Q: What is the target, and where is the site?

A: It is a DUF669 domain-containing protein from Oscillospiraceae. The site spans strands, helices and loops, and mixes aromatic, polar and charged side chains.

Q: Here is the target sequence: MRQYSDVKAAPNKAREIIPAGGYVAKVNAAVVETTDYGDRLIIYFDVIEGDYRGFFQKDYSEQNREDKKWRGIYRMYLPKDDGSEKDSWSKRTLGNVIWSFEASNNGYHWDWNESVLKDKLIGVLFRNKEWEYNGQTGWTTECCAVTDIESIRANKYRTPKDKPLSNKTPAGLTDLSNEDDKDLPWVMN

The starting binder is this nanobody: QVQLQESGGGLVQAGGSLRLSCAASGRSFSGLSMGWFRQAPGKEREFVTAIDAFDDSTNYADSVKGRFTISRDNAKNTAYLQMNSLKPEDTAVYYCAGRKGGYITSPEYYDYWGQGTQVTVSS

Predicted complex (target, then binder):
């Protein structure tokens, strides 16, 4: 084996987890992505107020991997507009996203252009989520909903319910958090 | 889904300046890291610079650091490369590239490419 003089011994570090709860955030980017299960809105954000401000920037900067992942993220499937019960639920969810942005950004009116969401404010709601990997289980958090920033600042919101493991989770129907994310608590950059 | 078009290339004297533009068409400039790569005749395509999709951090190849500046204007869906103090060894075809996610210096990880613009620096 050749000598790699620029390599130092170092342990892998466990990733820090933001607690479940509500946070005032600013959007870094927003995109619509086409998947096999339909289009989804993806909002990338960082926390800008309180003890966890800059949490996702710090998390991103500390990753020691070439393909770094931005972990301040909210995803939802967009309505297919097909009249199904699932369509009705996704339209209600989209309506809440629209309202949350309009209520958080004085003078902003939703214009169906996700690219203008950059730098807009939004309240983000994190839940505890159970994970399994190689027979081990544990808990992390994920952003599962959004709201207005004034509800966050006034502490007038409910922390979303925990999401424990399920023996059977329909693919792409109720849980989008793991599809593009290989984040495990013991995996560090 | 995203089309990239470079402009601003041409012939310039050594020590001169050029500004390249990369216009994105489509509605997906948001969430892209933008990079500039270059290829001289008989050489592999090499990394020049990139700007990150999420935090706007920049990275520069050592050969251009201090002379080149990348920027973007999200309102115009355009990335820019300001090239100052140009040298004959900067002569190449310059490619704009985009990827979803953070920037990477390896060209094989970029999903969107422009057709290239020629920059020629004469002595």
């Amino acid at each position: 084996m050749r000598q790699y003089s620029d390599v130092k011994a170092a342990p892998n570090k466990a990733r820090e987890i933001i607690p479940a709860g509500g946070y005032v955030a600013k959007v870094n980017a927003a995109v619509v992505e086409t998947t096999d299960y339909g289009d989804r809105l993806i909002i990338y954000f960082d926390v800008i107020e309180g003890d966890y401000r800059g949490f996702f920037q710090k998390d991103y900067s500390e990753q020691n991997r070439e393909d770094k992942k931005w972990r301040g993220i909210y995803r939802m499937y967009l309505p297919k507009d097909d009249g199904s019960e699932k369509d009705s639920w996704s339209k209600r969810t989209l309506g809440n996203v629209i309202w949350s942005f309009e209520a958080s950004n004085n003078g902003y009116h939703w214009d169906w252009n996700e690219s203008v969401l950059k730098d807009k404010l939004i309240g983000v709601l994190f839940r505890n989520k159970e994970w399994e990997y190689n027979g081990q289980t544990g808990w992390t958090t994920e952003c599962c909903a959004v709201t207005d920033i004034e509800s966050i600042r006034a502490n007038k919101y409910r922390t979303p319910k925990d999401k424990p493991l399920s023996n059977k989770t329909p693919a792409g129907l109720t849980d989008l958090s793991n599809e593009d994310d290989k984040d495990l608590p013991w995996v560090m950059n | 889904q995203v089309q990239l078009q470079e402009s601003g290339g041409g012939l310039v004297q050594a020590g001169g300046s050029l500004r390249l533009s990369c216009a994105a068409s489509g509605r997906s400039f948001s969430g892209l890291s933008m990079g500039w790569f270059r290829q001289a005749p008989g050489k592999e395509r090499e990394f020049v610079t990139a700007i990150d999709a999420f935090d706007d951090s920049t990275n520069y190849a050592d050969s251009v650091k201090g002379r080149f500046t990348i920027s973007r204007d999200n309102a115009k869906n355009t990335a820019y490369l300001q090239m100052n103090s140009l040298k004959p060894e900067d002569t190449a075809v310059y490619y704009c590239a985009g990827r979803k996610g953070g920037y990477i210096t390896s060209p094989e990880y970029y999903d969107y490419w422009g057709q290239g613009t020629q920059v020629t620096v004469s002595s």

Numbering sequentially along each chain, how do they meet?

A: All structures and binding effects here are computed predictions, not measurements. In the binder's CDR1, S30 touches target A30 and S115. In CDR2, D52, F54 and D55 gather around target Y60. In CDR3, R99 forms a salt bridge with target D67, and I104 rests against target E66 and D67.

Q: The first step is A to P at binder position 53. How does it bind compared with the start?

A: It is predicted to bind more weakly. This CDR2 alanine grazes target N28 and A29, while proline grazes only A29, and binder I104 loses its contact with target D67. Proline may constrain the loop awkwardly in this setting. The start remains the working design.

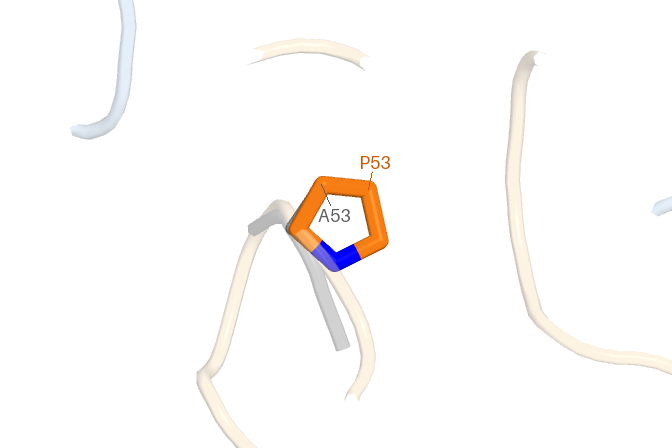
A to P at position 53, with the old side chain gray and the new one orange; target residues, blue in close-ups, are too distant to appear here. Each close-up shows one of several predicted models, with close polar atoms joined by dashes; some don't hold up in repeat predictions, and the text doesn't count them.

Q: Is a variant with S to F at position 30 and I to S at position 104 worse at binding?

A: Yes, far worse in the prediction. Binder S30 hydrogen-bonds to the backbone of target A30 and touches S115, whereas phenylalanine lies against target N28, A29 and Y44. Serine at 104 only brushes target E66. The pose shifts, and despite new contacts elsewhere, binder F54 and D55 lose their hydrogen bonds to target N28 and Q57. Either edit could be responsible.

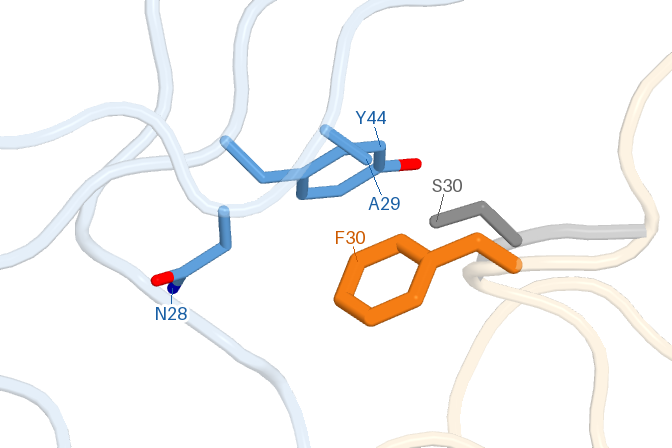
S to F at position 30 beside target N28, A29 and Y44, with the old binder overlaid on the new pose.

Q: Which direction does binding move with I to P at position 104?

A: Predicted binding moves sharply downward. Isoleucine rests against target E66 and D67, but the proline variant has no reliable placement. Proline's shorter reach and rigid backbone may suit this part of CDR3 poorly.

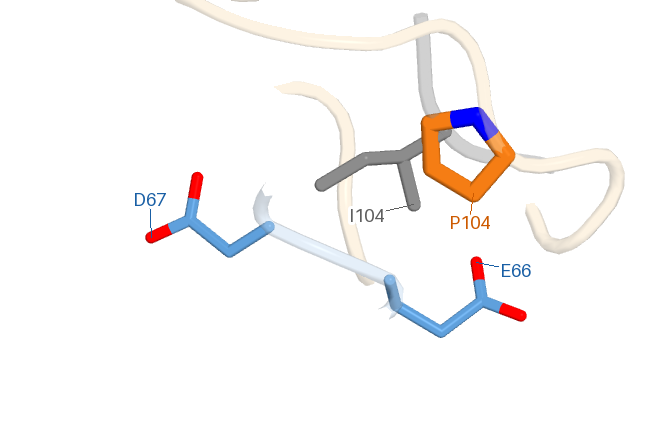
I to P at position 104, with target E66 and D67.

Q: Does F to L at position 54 reduce binding?

A: Yes, it greatly reduces predicted binding. Phenylalanine nestles among target Y44, Y60 and W70, while its backbone hydrogen-bonds to target N28. With leucine, no convincing complex emerges. Leucine is hydrophobic too, so the flat ring probably matters against these aromatic neighbours.

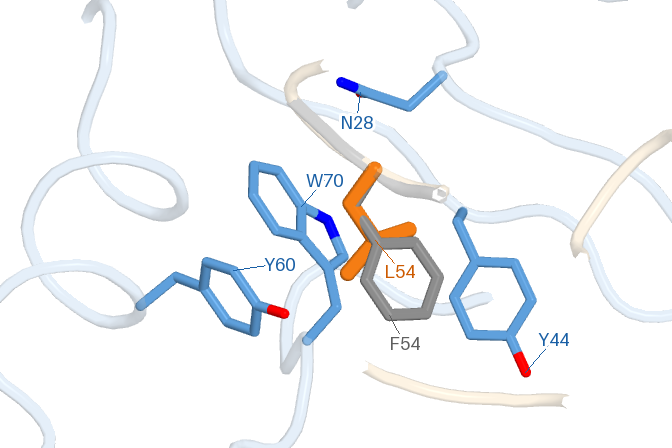
F to L at position 54, overlaid on the earlier pose, with target N28, Y44, Y60 and W70.

Q: How does the variant with D to L at position 55 compare with the working design?

A: It is expected to bind much more weakly. Aspartate hydrogen-bonds to target Q57 and lies against both Q57 and Y60. Leucine's side chain cannot make that bond, which may be why the binder's placement becomes uncertain.

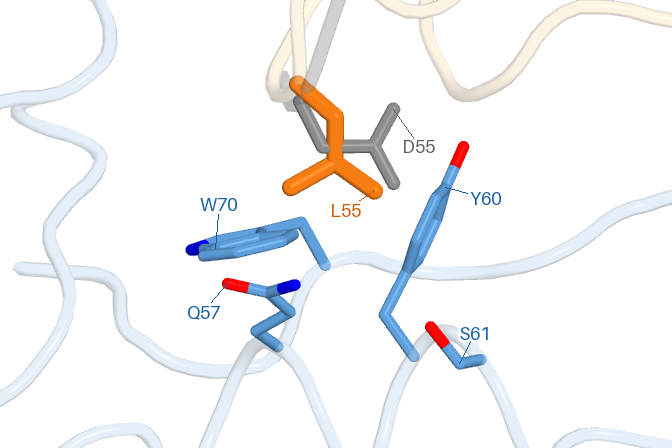
D to L at position 55, with target Q57, Y60, S61 and W70.

Q: Is binding worse with G to D at position 102?

A: Yes, it is computed to be far worse. This CDR3 glycine only skims target Y60 and K68, yet the variant finds no dependable pose. There may be little room for a side chain, or the loop may need glycine's flexibility.

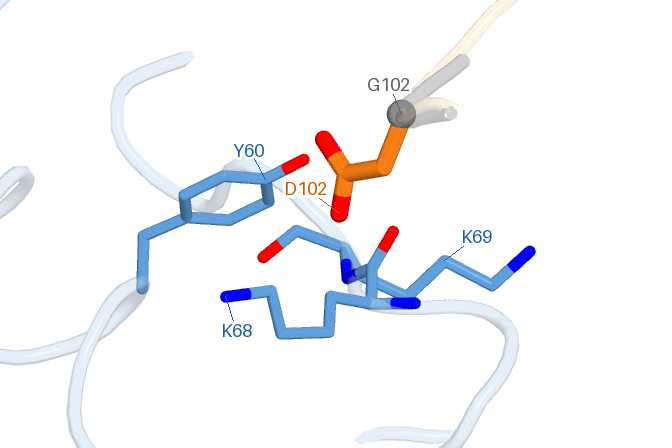
G to D at position 102, overlaid on the earlier pose, with target Y60, K68 and K69.

Q: The next step pairs D to N at position 52 with K to L at position 100. Which way does binding move?

A: Upward, in the prediction. Asparagine keeps aspartate's hydrogen bond to target Y60, with less packing. In CDR3, lysine grazes target E33, while leucine also brushes target V31. Shedding a charge beside the tyrosine or placing a nonpolar group near the valine might help, but their effects cannot be separated. Both edits enter the working design.

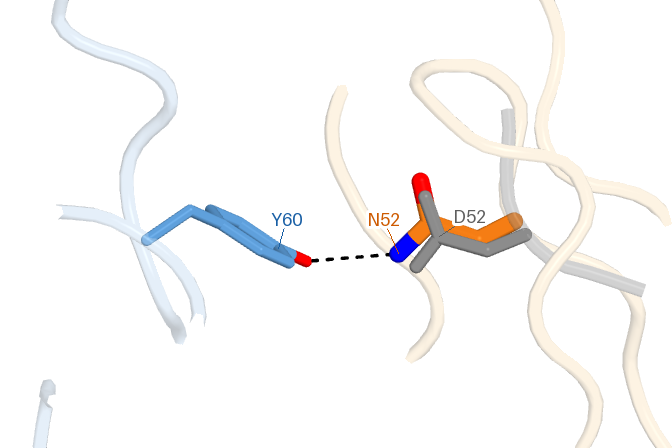
D to N at position 52, with target Y60.

Q: Do F to W at position 54 and D to I at position 55 together reduce binding?

A: Yes, modelled binding falls steeply, and no trustworthy pose remains. Tryptophan may be too bulky where phenylalanine fits among the target's aromatics, and isoleucine cannot replace aspartate's hydrogen bond to target Q57. The loss cannot be assigned to either alone.

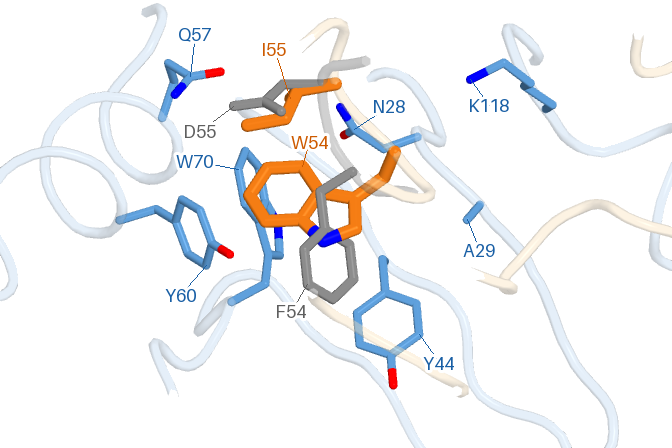
F to W at position 54 and D to I at position 55, overlaid on the earlier pose, with target residues including Y44, Q57, Y60 and W70.

Q: Describe binding with G to Q at position 102, compared with the working design.

A: It is predicted to be much weaker. Glycine lightly touches target Y60, and the glutamine variant cannot be placed with confidence. A neutral side chain fares as poorly as aspartate does, which suggests a problem of space or backbone shape more than charge.

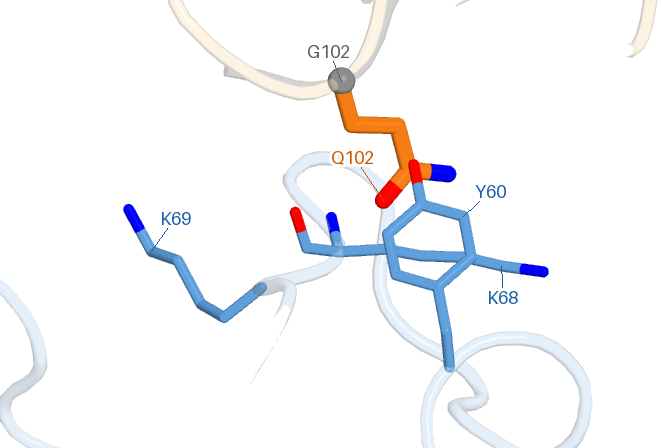
G to Q at position 102, overlaid on the earlier pose, with target Y60, K68 and K69.

Q: Is the variant with Y to L at position 103 worse at binding?

A: No, it is predicted to be better, and the edit joins the working design. Both side chains merely graze target Y60 and E66, so local contacts do not explain the gain. Over in CDR1, binder R27 gains a hydrogen bond to target T34 and a salt bridge with target D39, hinting at an indirect effect.

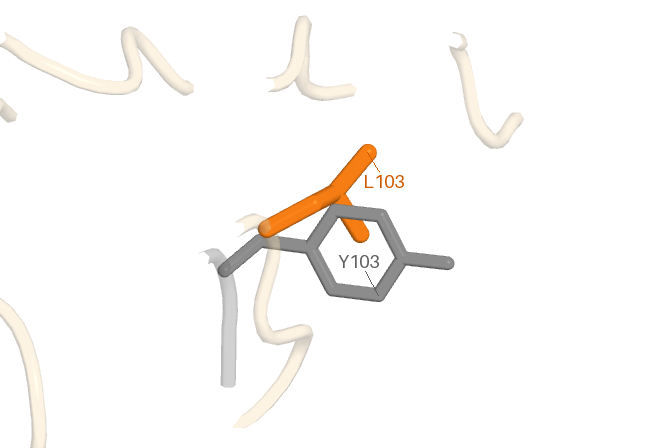
Y to L at position 103, with no target residue near enough to draw.

Q: Where does binding go with R to T at position 27 and Y to F at position 109?

A: Predicted binding stays about flat. Threonine gives up arginine's contacts with target V32, T34 and D39, and phenylalanine loses tyrosine's faint touch on target E66 and D67. Binder L100 also stops resting on target V31. Those arginine contacts seem dispensable, unless the edits offset each other. Neither edit is kept.

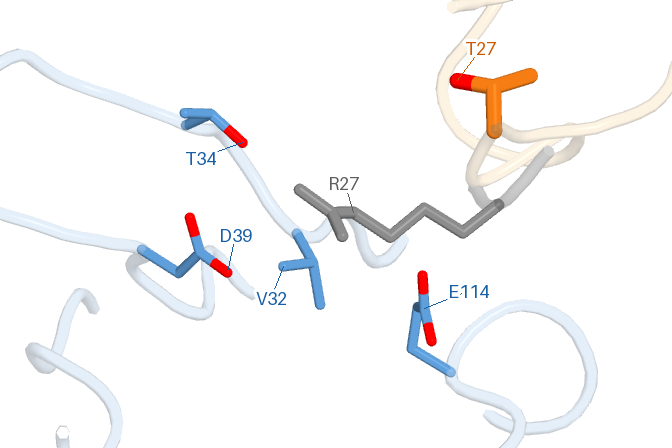
R to T at position 27, with target V32, T34, D39 and E114.

Q: Do N to F at position 52 and A to P at position 53 reduce binding?

A: No, they increase predicted binding, and both enter the working design. Phenylalanine trades asparagine's hydrogen bond to target Y60 for packing against Y60 and W70. Proline loses alanine's light contacts with target N28, A29 and K118. The pose shifts, moving binder R27 over to target W112, N113 and E114. Added aromatic packing is a plausible cause, since proline alone hurts in the starting design, but proline could behave differently here.

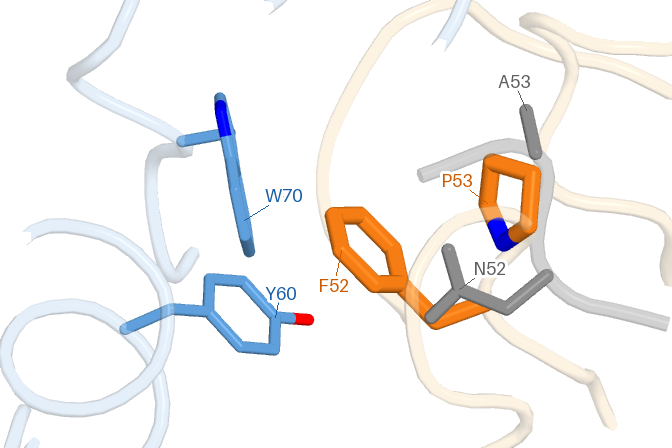
N to F at position 52 and A to P at position 53, with target Y60 and W70.

Q: How does the variant with I to L at position 104 bind?

A: More weakly than the working design, by prediction. Both isomers lie against target E66 and D67, but with leucine, binder T105 loses its backbone hydrogen bond to E66. Isoleucine's branching close to the backbone may help position the loop.

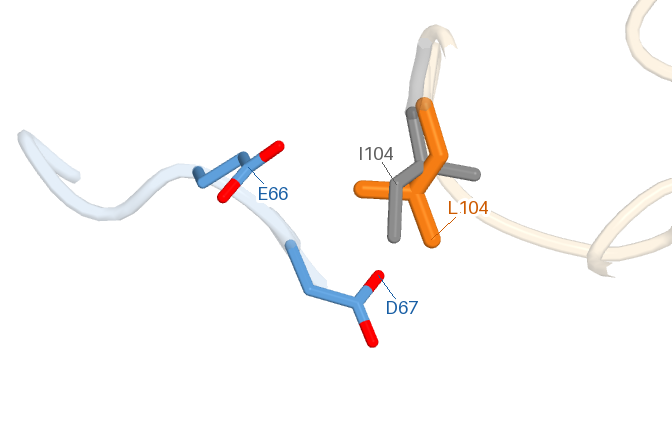
I to L at position 104, with target E66 and D67.

Q: Is binding worse with F to N at position 52 and I to R at position 104?

A: Yes, it is modelled as far worse. Asparagine regains the hydrogen bond to target Y60 but gives up the ring's packing on Y60 and W70. Arginine forms salt bridges with target E66 and D67, keeping isoleucine's packing only on D67. Binder F54 also loses packing against target N28 and A29, as does binder R27 against target N113. Whichever edit costs more, the new salt bridges do not compensate.

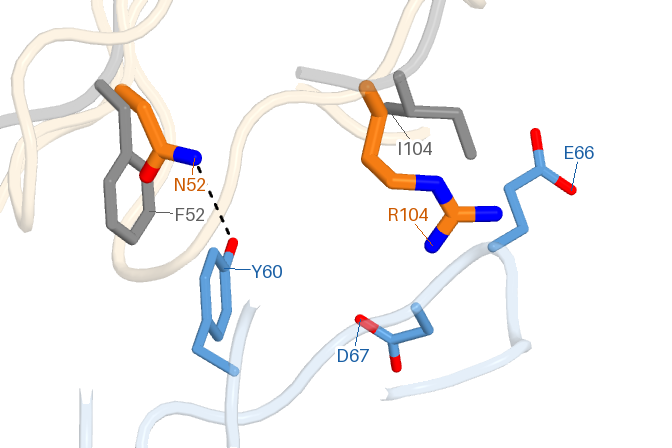
I to R at position 104 and F to N at position 52 beside target Y60, E66 and D67, with the old binder overlaid on the new pose.

Q: Which direction does binding move with F to N at position 54?

A: Steeply downward, in the prediction. In the working design, phenylalanine lies against target N28, A29, Y44 and W70, whereas the asparagine variant has no credible placement. A small polar side chain probably cannot cover that surface.

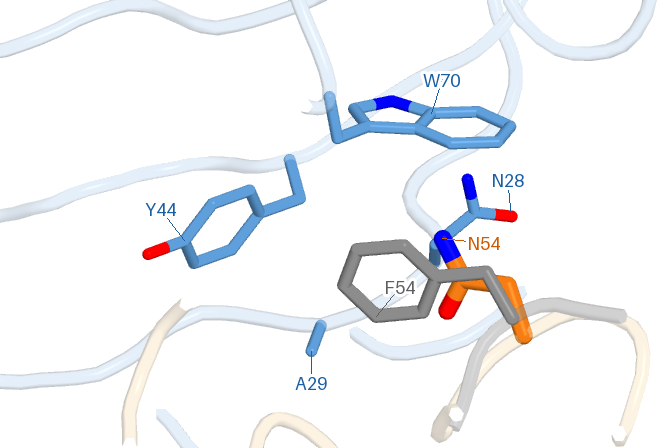
F to N at position 54, overlaid on the earlier pose, with target N28, A29, Y44 and W70.

Q: Which design is best overall?

A: The working design, which carries D to F at position 52, A to P at position 53, K to L at position 100 and Y to L at position 103. It is predicted to bind far better than the start, with a confidently modelled interface.

Its sequence is: QVQLQESGGGLVQAGGSLRLSCAASGRSFSGLSMGWFRQAPGKEREFVTAIFPFDDSTNYADSVKGRFTISRDNAKNTAYLQMNSLKPEDTAVYYCAGRLGGLITSPEYYDYWGQGTQVTVSS

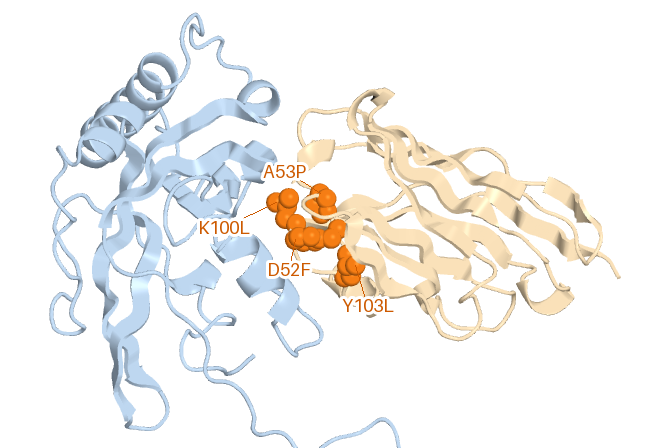
The whole final complex, with the target pale blue, the binder pale orange and the side chains that differ from the start as orange spheres.

Q: What does this target want from a binder?

A: In CDR2, the predictions favor phenylalanines at 52 and 54 against the target's Y44, Y60 and W70 patch, with F52 introduced alongside P53, and an aspartate at 55 to hydrogen-bond with target Q57.

In CDR3, they favor glycine at 102, whose backbone bonds to that of target K68, leucine over tyrosine at 103, and isoleucine at 104 against target E66 and D67. Binder R99, L100 and T105 meet target D67, V31 and E66 respectively, and binder R27 pairs with target E114, though no step isolates the value of these contacts.

The predictions argue against replacing F54, even with another hydrophobic residue, making position 55 nonpolar, adding a side chain at 102, or assuming that a similar size or a complementary charge can stand in for I104.